Biochemist: The target is the protein annotated "Related to TraJ protein", from Desulfotalea psychrophila.

Its sequence is: MVGKKVVRNRTLKAHVTLQEYELIVKKVDYTGLTQSEFIRRALLGKRIDSMEGRQSFLDLLKVNGDLGRLGGLFKFSLSGNSPTNFDPIELRRILKEIESTQKKLIPIINKMKDSLR

The starting antibody Fv is: VH: EVQLQESGPSLVKPSQTLSLTCSVTGDLVSQSPWSWIRKFPGNKLEYMGYISPLGNTEYHPSLKSRISITRDTSKNQYYLQLNSVTTEDTATYYCASDYRGVWGAGTTVTVSS VL: DIVLTQSPATLSVTPGDSVSLSCRASQSINKYLHWYQQKSHESPRLLIKYASTRESGIPSRFSGSGSGTDFTLSINSVETEDFGMYFCQQRYEEPITFGGGTKLEIK

This is the structural model for those sequences.
Amino acid sequence: MVGKKVVRNRTLKAHVTLQEYELIVKKVDYTGLTQSEFIRRALLGKRIDSMEGRQSFLDLLKVNGDLGRLGGLFKFSLSGNSPTNFDPIELRRILKEIESTQKKLIPIINKMKDSLR
Amino acid sequence: EVQLQESGPSLVKPSQTLSLTCSVTGDLVSQSPWSWIRKFPGNKLEYMGYISPLGNTEYHPSLKSRISITRDTSKNQYYLQLNSVTTEDTATYYCASDYRGVWGAGTTVTVSS
Amino acid sequence: DIVLTQSPATLSVTPGDSVSLSCRASQSINKYLHWYQQKSHESPRLLIKYASTRESGIPSRFSGSGSGTDFTLSINSVETEDFGMYFCQQRYEEPITFGGGTKLEIK
């Protein structure tokens, strides 16, 4: 008794311009899928992701938001409206936030380096 | 002008969770650190903890096992949860912009059977 | 934890008197001490930052002094609106702590 094997024995064809061909090949390469798998997913409306690139971009957007908020902390601590003295509580809090942000950056950079080769 | 307003129940039974909301106007909850402070009967004040602009929290060591401070940036609110309360948690609870020295009006919570 | 001890617990005065409120720290906190005023049914109001810097909008009759472990809030010529509770707060190290308060009341 034959197991659950998927049999794909029908072919669809379309003619494309050279420019269309080059764009499609670049998109396929970016996904890491075979051409056949990319075409099936695209035509069947299935999800197609750039695996590591998309996730790294979303991760970087989160870190960029955190850096903006950290900049706000610096402005509060260093503003001309602040007292002339630097508050040790605020300094320690800012340093903790810097360290937390740096810890988030390292994995993102490593993912992007791997994705770009 | 930054303003803070506490809301929540005034009576909580022992062993339950105390949940309070702070509504902030005049600043974004995501752009500043925000604190919870309580005043016991007898005028003793306790700094309970804060939430940072990045969403990180720091808590008073004596409360660390049962306190949680969270936020909802879309509602411009932040929250206090204090688990397993006893009558010793009866106090007036304030939300505050800690480094600005701006406090809410406070909400009194009684823990009683 | 850094303990702040305020004295006296209650201070009874007549409007026009000048007074001094004491806050003593259990260890040196440099100048990282704030003073708050709280009247009945109101939010605490920041008066003095970093031992001696008056907050914007605070009347000049309020002044702060001290460093290390001994701090003083002075009120020159007390007005009727000044009666209420006064708290010191240290911001030298976590956890942030407060004194037990001094009640300023009319004689």
């Amino acid at each position: 008794m034959v197991g659950k094997k998927v049999v794909r024995n029908r072919t669809l064809k379309a003619h494309v311009t050279l420019q269309e061909y080059e764009l499609i090949v670049k998109k396929v390469d970016y996904t890491g899928l075979t051409q056949s798998e990319f075409i099936r997913r695209a035509l069947l409306g299935k999800r197609i992701d750039s695996m590591e690139g998309r996730q790294s971009f979303l991760d970087l957007l989160k870190v960029n938001g955190d850096l903006g908020r950290l900049g706000g902390l610096f402005k509060f601590s260093l503003s001309g409206n602040s007292p002339t003295n630097f508050d040790p509580i605020e300094l320690r809090r800012i340093l903790k936030e810097i360290e937390s942000t740096q810890k988030k950056l390292i994995p993102i950079i490593n993912k992007m380096k791997d994705s770009l080769r | 002008e930054v303003q803070l307003q506490e809301s929540g129940p005034s009576l909580v039974k022992p062993s339950q969770t105390l949940s309070l909301t702070c509504s902030v106007t005049g600043d974004l909850v995501s752009q500043s650190p925000w604190s919870w402070i309580r005043k016991f009967p007898g005028n003793k004040l306790e700094y309970m903890g804060y939430i940072s602009p990045l969403g990180n929290t720091e808590y008073h060591p004596s409360l660390k096992s049962r306190i949680s401070i969270t936020r909802d940036t879309s509602k411009n609110q932040y929250y206090l949860q204090l688990n397993s309360v006893t009558t010793e948690d009866t106090a007036t609870y304030y939300c505050a912009s800690d480094y600005r020295g701006v406090w809410g009006a406070g909400t009194t919570v009684t823990v009683s059977s | 934890d850094i303990v702040l001890t305020q004295s006296p617990a209650t201070l009874s005065v007549t409007p026009g008197d000048s007074v001094s409120l004491s806050c003593r720290a259990s260890q040196s906190i440099n100048k990282y001490l704030h003073w708050y005023q709280q009247k009945s049914h109101e939010s605490p109001r920041l008066l003095i930052k970093y031992a001696s810097t008056r907050e914007s909008g605070i009347p000049s009759r309020f002044s702060g002094s001290g460093s290390g472990t001994d701090f003083t809030l002075s009120i020159n010529s007390v007005e009727t609106e000044d009666f209420g509770m006064y708290f010191c707060q240290q911001r030298y190290e976590e956890p942030i702590t407060f004194g037990g308060g001094t009640k300023l009341e009319i004689k």

Structural biologist: Every structure and outcome here comes from computation, and none from measurement.

Biochemist: I number each chain sequentially, with H: and L: for the heavy and light chains and no prefix for the target. L:Glu93 only grazes Ile89 and Arg92. Would L:E93D likely compromise the antibody's hold?

Structural biologist: Unlikely; the predicted hold stays about the same. Aspartate grazes the same pair, though L:Tyr50 loses a hydrogen bond to Asp87. Shortening this peripheral acid seems to matter little. The starting design remains the parent, our best so far.

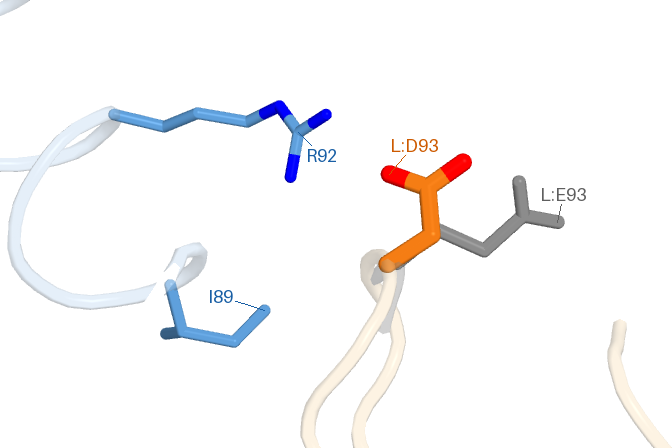
L:E93D beside Ile89 and Arg92, with the old side chain gray, the new one orange and target residues blue. Only one of the repeated predictions is pictured each time, with dashes for its possible hydrogen bonds; the text follows the consensus of the predictions, so the two can differ.

Biochemist: H:Ser30 brushes Arg69, H:Tyr99 rests against Phe76 and Glu90, and the backbone of L:Tyr92 hydrogen-bonds to Arg92. What's the binding outcome of H:S30N, H:Y99F and L:Y92N together?

Structural biologist: A predicted improvement, so this becomes the parent. H:Asn30 settles against Arg69, and H:Phe99 keeps both neighbors and adds Asn81. L:Asn92 loses the hydrogen bond and just skims Pro88 and Ile89. A less polar ring may suit the surface around Phe76, but the three replacements share the credit.

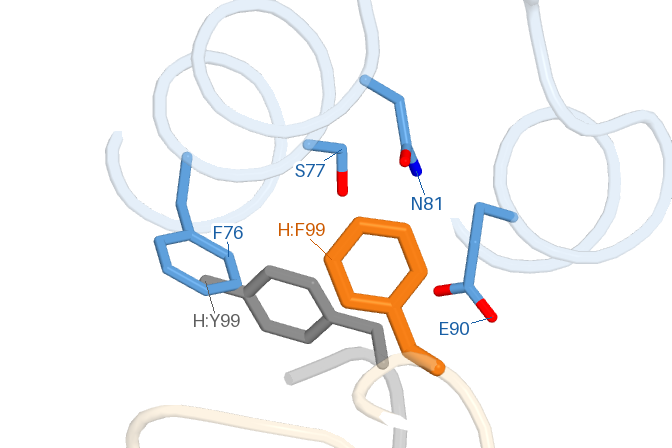
H:Y99F with Phe76, Ser77, Asn81 and Glu90.

Biochemist: In CDR-H2, H:Tyr50 lies against Arg93, and H:Leu54 against Asp66 and Glu97. Does H:Y50H with H:L54V strengthen binding?

Structural biologist: No, predicted binding gets weaker, and the parent stays. Histidine still meets Arg93. Valine contacts Glu97, with a backbone hydrogen bond too, but no longer reaches Asp66, and L:Glu94 loses a salt bridge to Lys96. The smaller side chains may fill the interface less well.

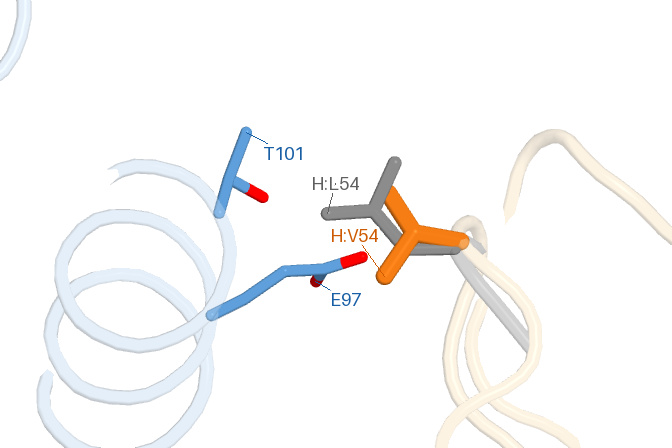
H:L54V with Glu97 and Thr101, the parent overlaid on the new pose.

Biochemist: H:Ser52 sits against Glu97 and hydrogen-bonds to it. Would you tag H:S52R as better, worse or a tie?

Structural biologist: Far worse in the prediction, so it is dropped. No reliable bound arrangement emerges from which to read new contacts. Arginine could pair with glutamate in principle, but it is probably too long for a place where serine already reaches.

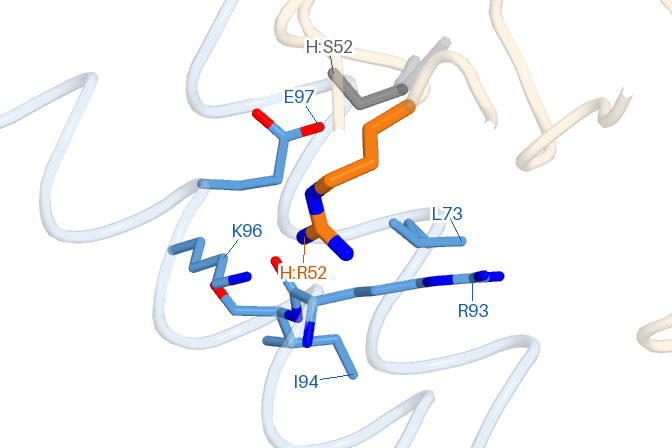
H:S52R on the parent's pose, with Leu73, Arg93, Ile94, Lys96 and Glu97.

Biochemist: H:Pro33 touches Leu73, while H:Leu54 meets Asp66 and Glu97. Rank H:P33M plus H:L54R against the parent: which binds more strongly?

Structural biologist: The parent is expected to, and it stays. The variant's placement is uncertain, so contacts cannot explain the loss. Either longer side chain might crowd the target's helices, despite the acids available to arginine.

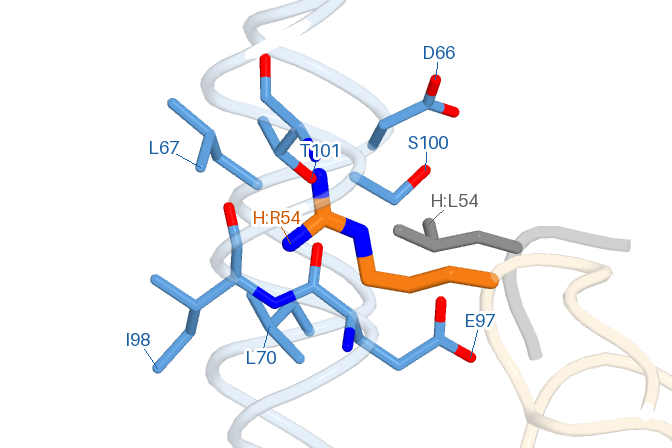
H:L54R on the parent's pose, with neighbors including Asp66, Leu70 and Glu97.

Biochemist: H:Ser32 and H:Thr57 have no consistent target contact. L:Tyr50 leans on Asn85 and Asp87, hydrogen-bonding to the latter. Would H:S32N, H:T57A and L:Y50P loosen the hold?

Structural biologist: Probably not; the computed hold is much the same, and the parent is retained. H:Asn32 grazes Leu73, H:Ala57 makes no lasting contact, and L:Pro50 keeps only Asn85. Elsewhere, H:Asn56 loses its hydrogen bond to Ser100 and CDR-H2 loses some packing. The tyrosine's bond to Asp87 appears dispensable in this combination.

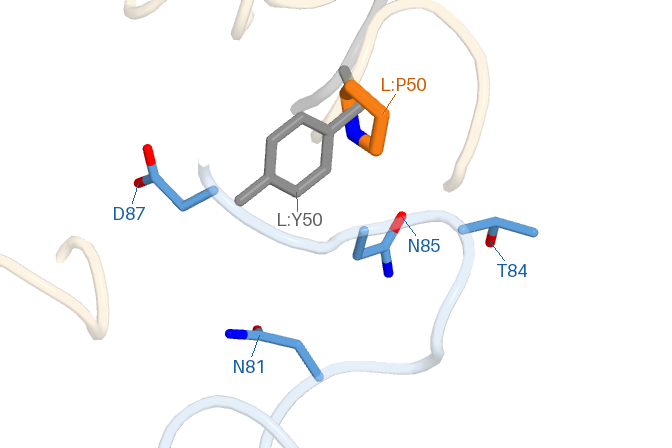
L:Y50P with Asn81, Thr84, Asn85 and Asp87.

Biochemist: L:Arg91 forms salt bridges with Asp87 and Glu90, touches Ile89, and sits near the like-charged Arg93. H:Leu54 still meets Asp66 and Glu97, and L:Tyr50 meets Asn85 and Asp87. What comes of H:L54R, L:Y50F and L:R91Q?

Structural biologist: A large reduction in predicted binding, with no dependable pose, so none is kept. Glutamine cannot form the salt bridges, phenylalanine lacks the hydroxyl for Asp87, and H:Arg54 may fit poorly. Any of these could contribute.

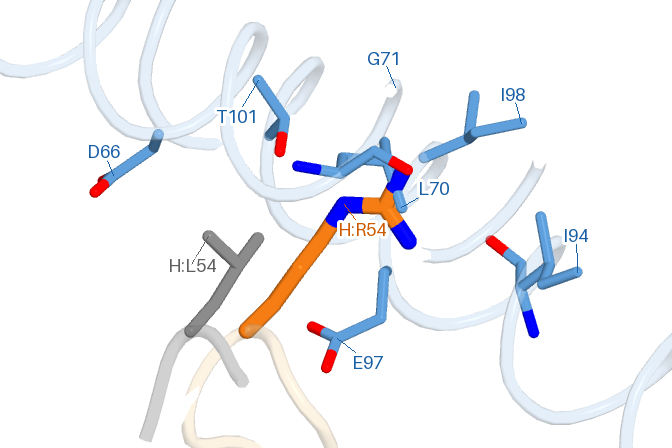
H:L54R on the parent's pose, with neighbors including Asp66, Leu70, Ile94 and Glu97.

Biochemist: H:Asp98 pairs with Arg93 while lying near another acid, Glu90. H:Arg100 rests on Phe76, and L:Arg91 bridges Asp87 and Glu90. Do H:D98Q, H:R100N and L:R91I strengthen binding?

Structural biologist: No, modelled binding gets much weaker, and the parent stands. The complex is too uncertain to assign contacts. Neutralizing these residues removes like-charge pairings but also salt bridges, and I suspect the bridges matter more.

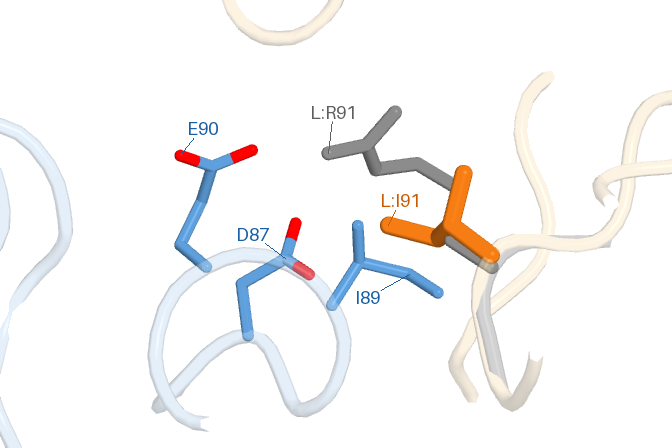
L:R91I on the parent's pose, with Asp87, Ile89 and Glu90.

Biochemist: L:Asn30 makes no persistent contact with the target. Is L:N30S better, worse or a tie?

Structural biologist: A predicted tie, leaving the parent in place. Serine doesn't engage the target either, which probably explains the indifference, although L:Tyr50 stops resting against Asn85.

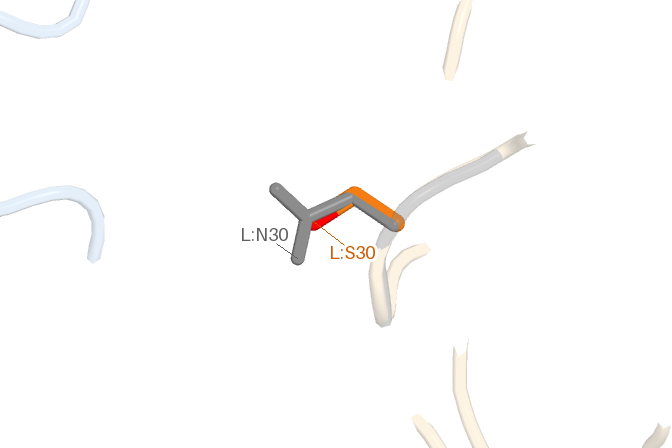
L:N30S, with no target residue near enough to draw.

Biochemist: H:Tyr50 contacts Arg93, and L:Lys31 hydrogen-bonds to Asn85 and the backbone of Thr84. Which ranks higher, the parent or H:Y50F with L:K31P?

Structural biologist: The parent is predicted to bind more strongly and is kept. The variant adopts a different pose, with H:Phe50 against the target's Gly32 and Leu33, and L:Pro31 against its Tyr21. Proline cannot donate lysine's hydrogen bonds and may reshape CDR-L1, though the missing tyrosine hydroxyl could also matter.

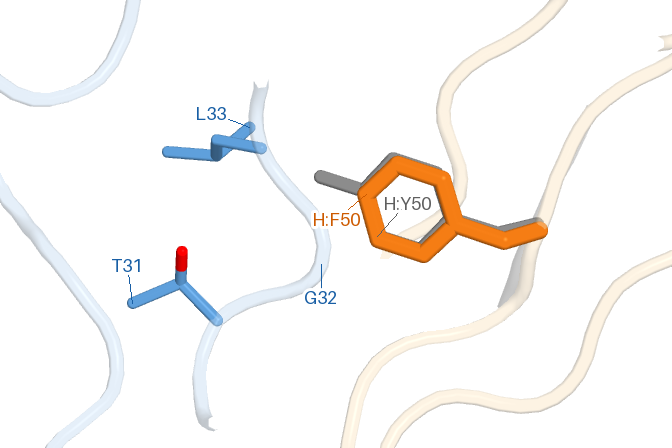
H:Y50F with target Thr31, Gly32 and Leu33, the parent overlaid on the new pose.

Biochemist: L:Ile96 nestles against Ile89, and H:Leu54 against Asp66 and Glu97. Would H:L54Y with L:I96R compromise the hold?

Structural biologist: Yes, severely according to the prediction, so both are discarded. There is no trustworthy pose to inspect. Plausibly, the ring is too bulky at H:54, or arginine spoils a hydrophobic contact while adding positive charge near an already basic stretch of the target.

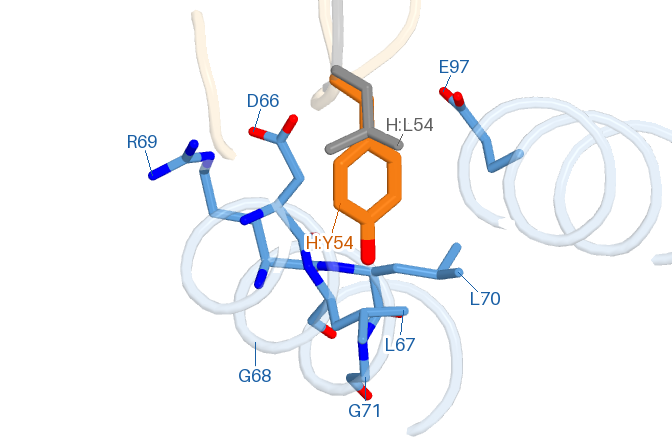
H:L54Y on the parent's pose, with neighbors including Asp66, Arg69, Leu70 and Glu97.

Biochemist: With H:Tyr50 on Arg93 and L:Ile96 on Ile89, what's the outcome of H:Y50Q plus L:I96Q?

Structural biologist: A reduction in expected binding; the parent carries on. Both glutamines keep those partners, and H:Gln50 even hydrogen-bonds to Arg93, but L:Glu94 loses its bridge to Lys96. Flexible polar side chains may be poor substitutes for aromatic and aliphatic surfaces here.

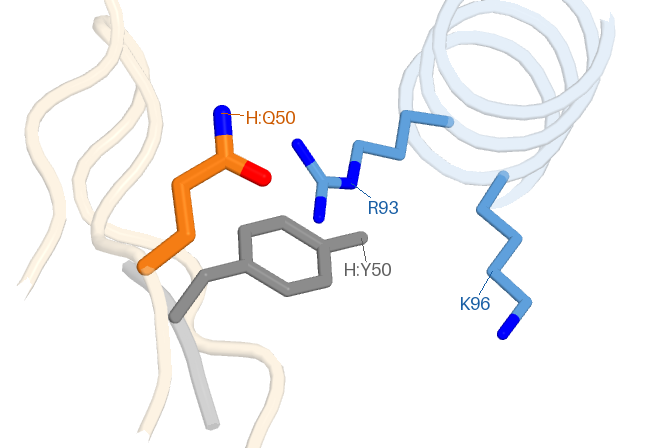
H:Y50Q with Arg93 and Lys96.

Biochemist: H:Pro33 touches Leu73, and L:Tyr50 lies against Asn85 and Asp87, hydrogen-bonding to the acid. Does H:P33V with L:Y50P strengthen binding?

Structural biologist: Yes, predicted binding strengthens, making this the new parent. H:Val33 keeps Leu73, which H:Phe99 now reaches too, while L:Pro50 has no stable contact. L:Arg91 settles against Asp87 but loses its bridge to Glu90, and H:Asp98 no longer sits close to Glu90. Better packing around Leu73 and less repulsion may explain the gain, though neither replacement appears alone.

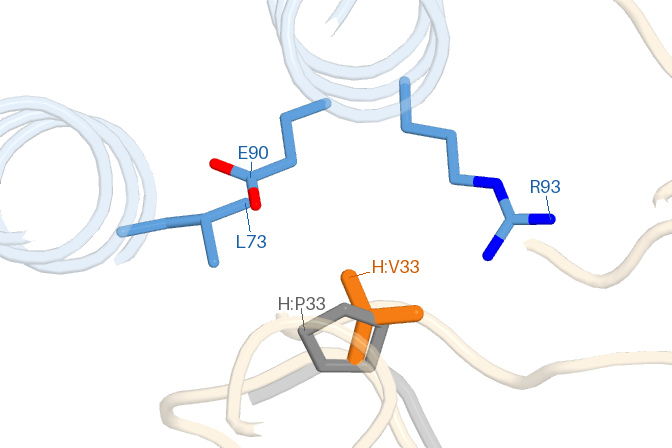
H:P33V with Leu73, Glu90 and Arg93.

Biochemist: H:Pro53 also touches Leu73. H:Leu54 contacts Asp66 and Glu97, now with a backbone hydrogen bond to the latter, and L:Arg91 holds Asp87 and Ile89. How would you tag H:P53R, H:L54F and L:R91W together?

Structural biologist: Worse, by a wide predicted margin, so the parent is unchanged. Without a credible pose, I can only infer that the larger side chains crowd the interface, or that losing the salt bridge to Asp87 is costly.

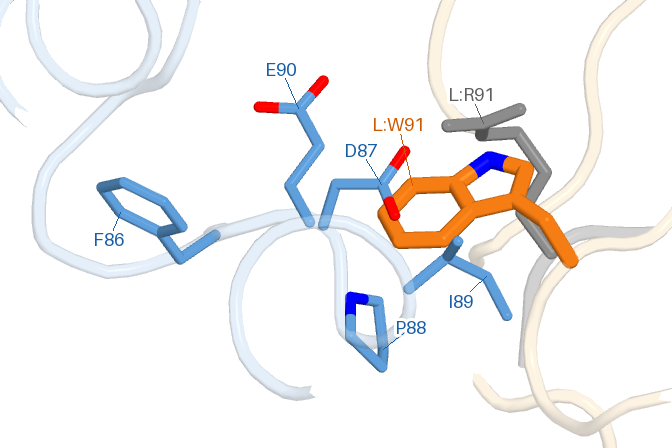
L:R91W on the parent's pose, with Phe86, Asp87, Pro88, Ile89 and Glu90.

Biochemist: Given those same contacts of H:Leu54 with Asp66 and Glu97, which binds more strongly, H:L54I alone or the parent?

Structural biologist: Neither; they look equivalent in the prediction, so leucine stays. Isoleucine touches both acids and adds Leu70 but lacks the backbone hydrogen bond, while H:Asn56 gains contact with Glu97. Matching leucine's size and hydrophobicity seems sufficient.

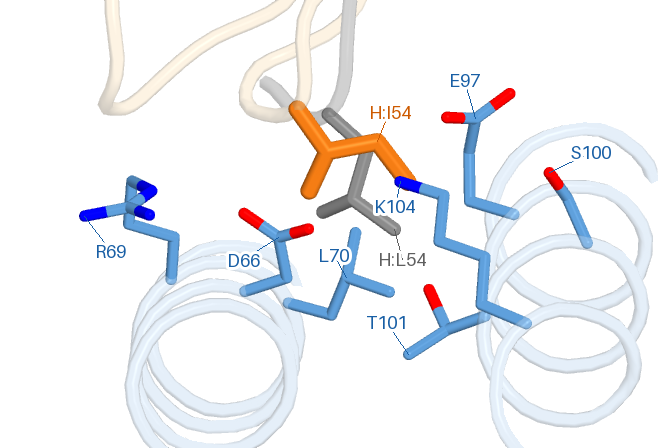
H:L54I with neighbors including Asp66, Leu70 and Glu97.

Biochemist: In this parent, H:Ser32 lightly brushes Leu73. Would H:S32N alone weaken the hold?

Structural biologist: Unlikely; the hold is predicted to tighten, and the replacement is kept. Asparagine skims both Leu73 and Phe76, though such faint contacts hardly explain the gain. The same replacement is part of an earlier tie, so its effect may depend on the surrounding residues.

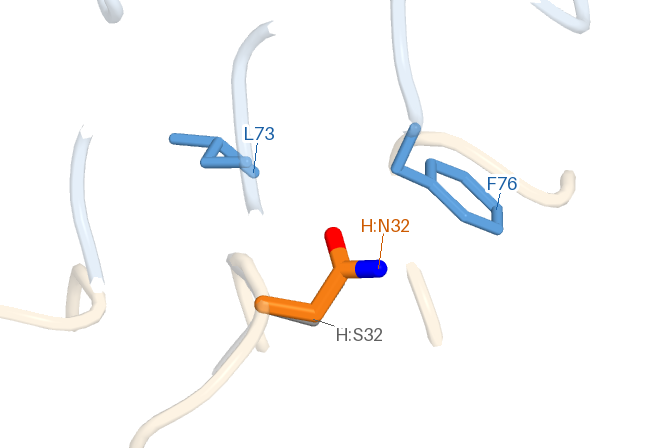
H:S32N with Leu73 and Phe76.

Biochemist: Which design is best overall?

Structural biologist: That one, with predicted binding far better than the starting design's. It carries H:S30N, H:S32N, H:P33V, H:Y99F, L:Y50P and L:Y92N.

Its sequence is: VH: EVQLQESGPSLVKPSQTLSLTCSVTGDLVNQNVWSWIRKFPGNKLEYMGYISPLGNTEYHPSLKSRISITRDTSKNQYYLQLNSVTTEDTATYYCASDFRGVWGAGTTVTVSS VL: DIVLTQSPATLSVTPGDSVSLSCRASQSINKYLHWYQQKSHESPRLLIKPASTRESGIPSRFSGSGSGTDFTLSINSVETEDFGMYFCQQRNEEPITFGGGTKLEIK

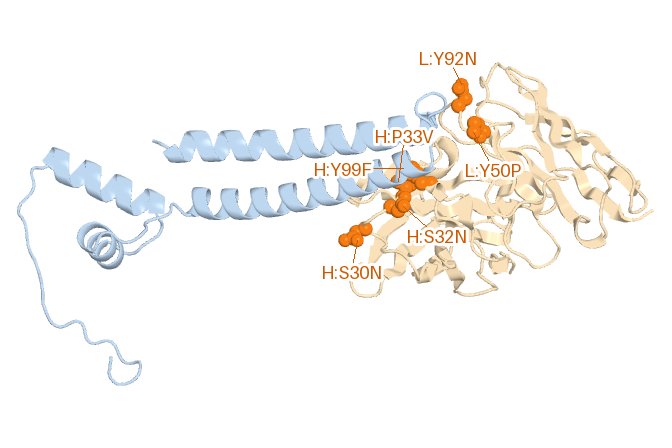
The final complex, with the target pale blue, the antibody pale orange and side chains that differ from the start as orange spheres.

Biochemist: So what does this target want from a binder?

Structural biologist: The predictions favor nonpolar packing around Leu73 and Phe76: H:Val33 and H:Pro53 on the leucine, H:Phe99 across both, and H:Arg100 also leaning on Phe76. Asparagine suits the rim at H:32, and possibly at H:30. Near Glu97, they favor small, hydrogen-bonding H:Ser52 and leucine or isoleucine at H:54, with H:Asn56 bonding to Ser100.

They also favor complementary charges: L:Arg91 for Asp87, and H:Asp98, H:Glu58 and L:Glu94 for the basic patch of Arg92, Arg93 and Lys96. H:Tyr47 and H:Tyr50 lie against Arg93, L:Ile96 gives Ile89 a hydrophobic partner, and L:Lys31 hydrogen-bonds to Asn85.

The clearest thing to avoid is arginine at H:52. Designs with arginine or an aromatic ring at H:54, or without H:Tyr50, L:Arg91 or L:Ile96, are also predicted to bind less well, although that evidence comes entirely from combined replacements.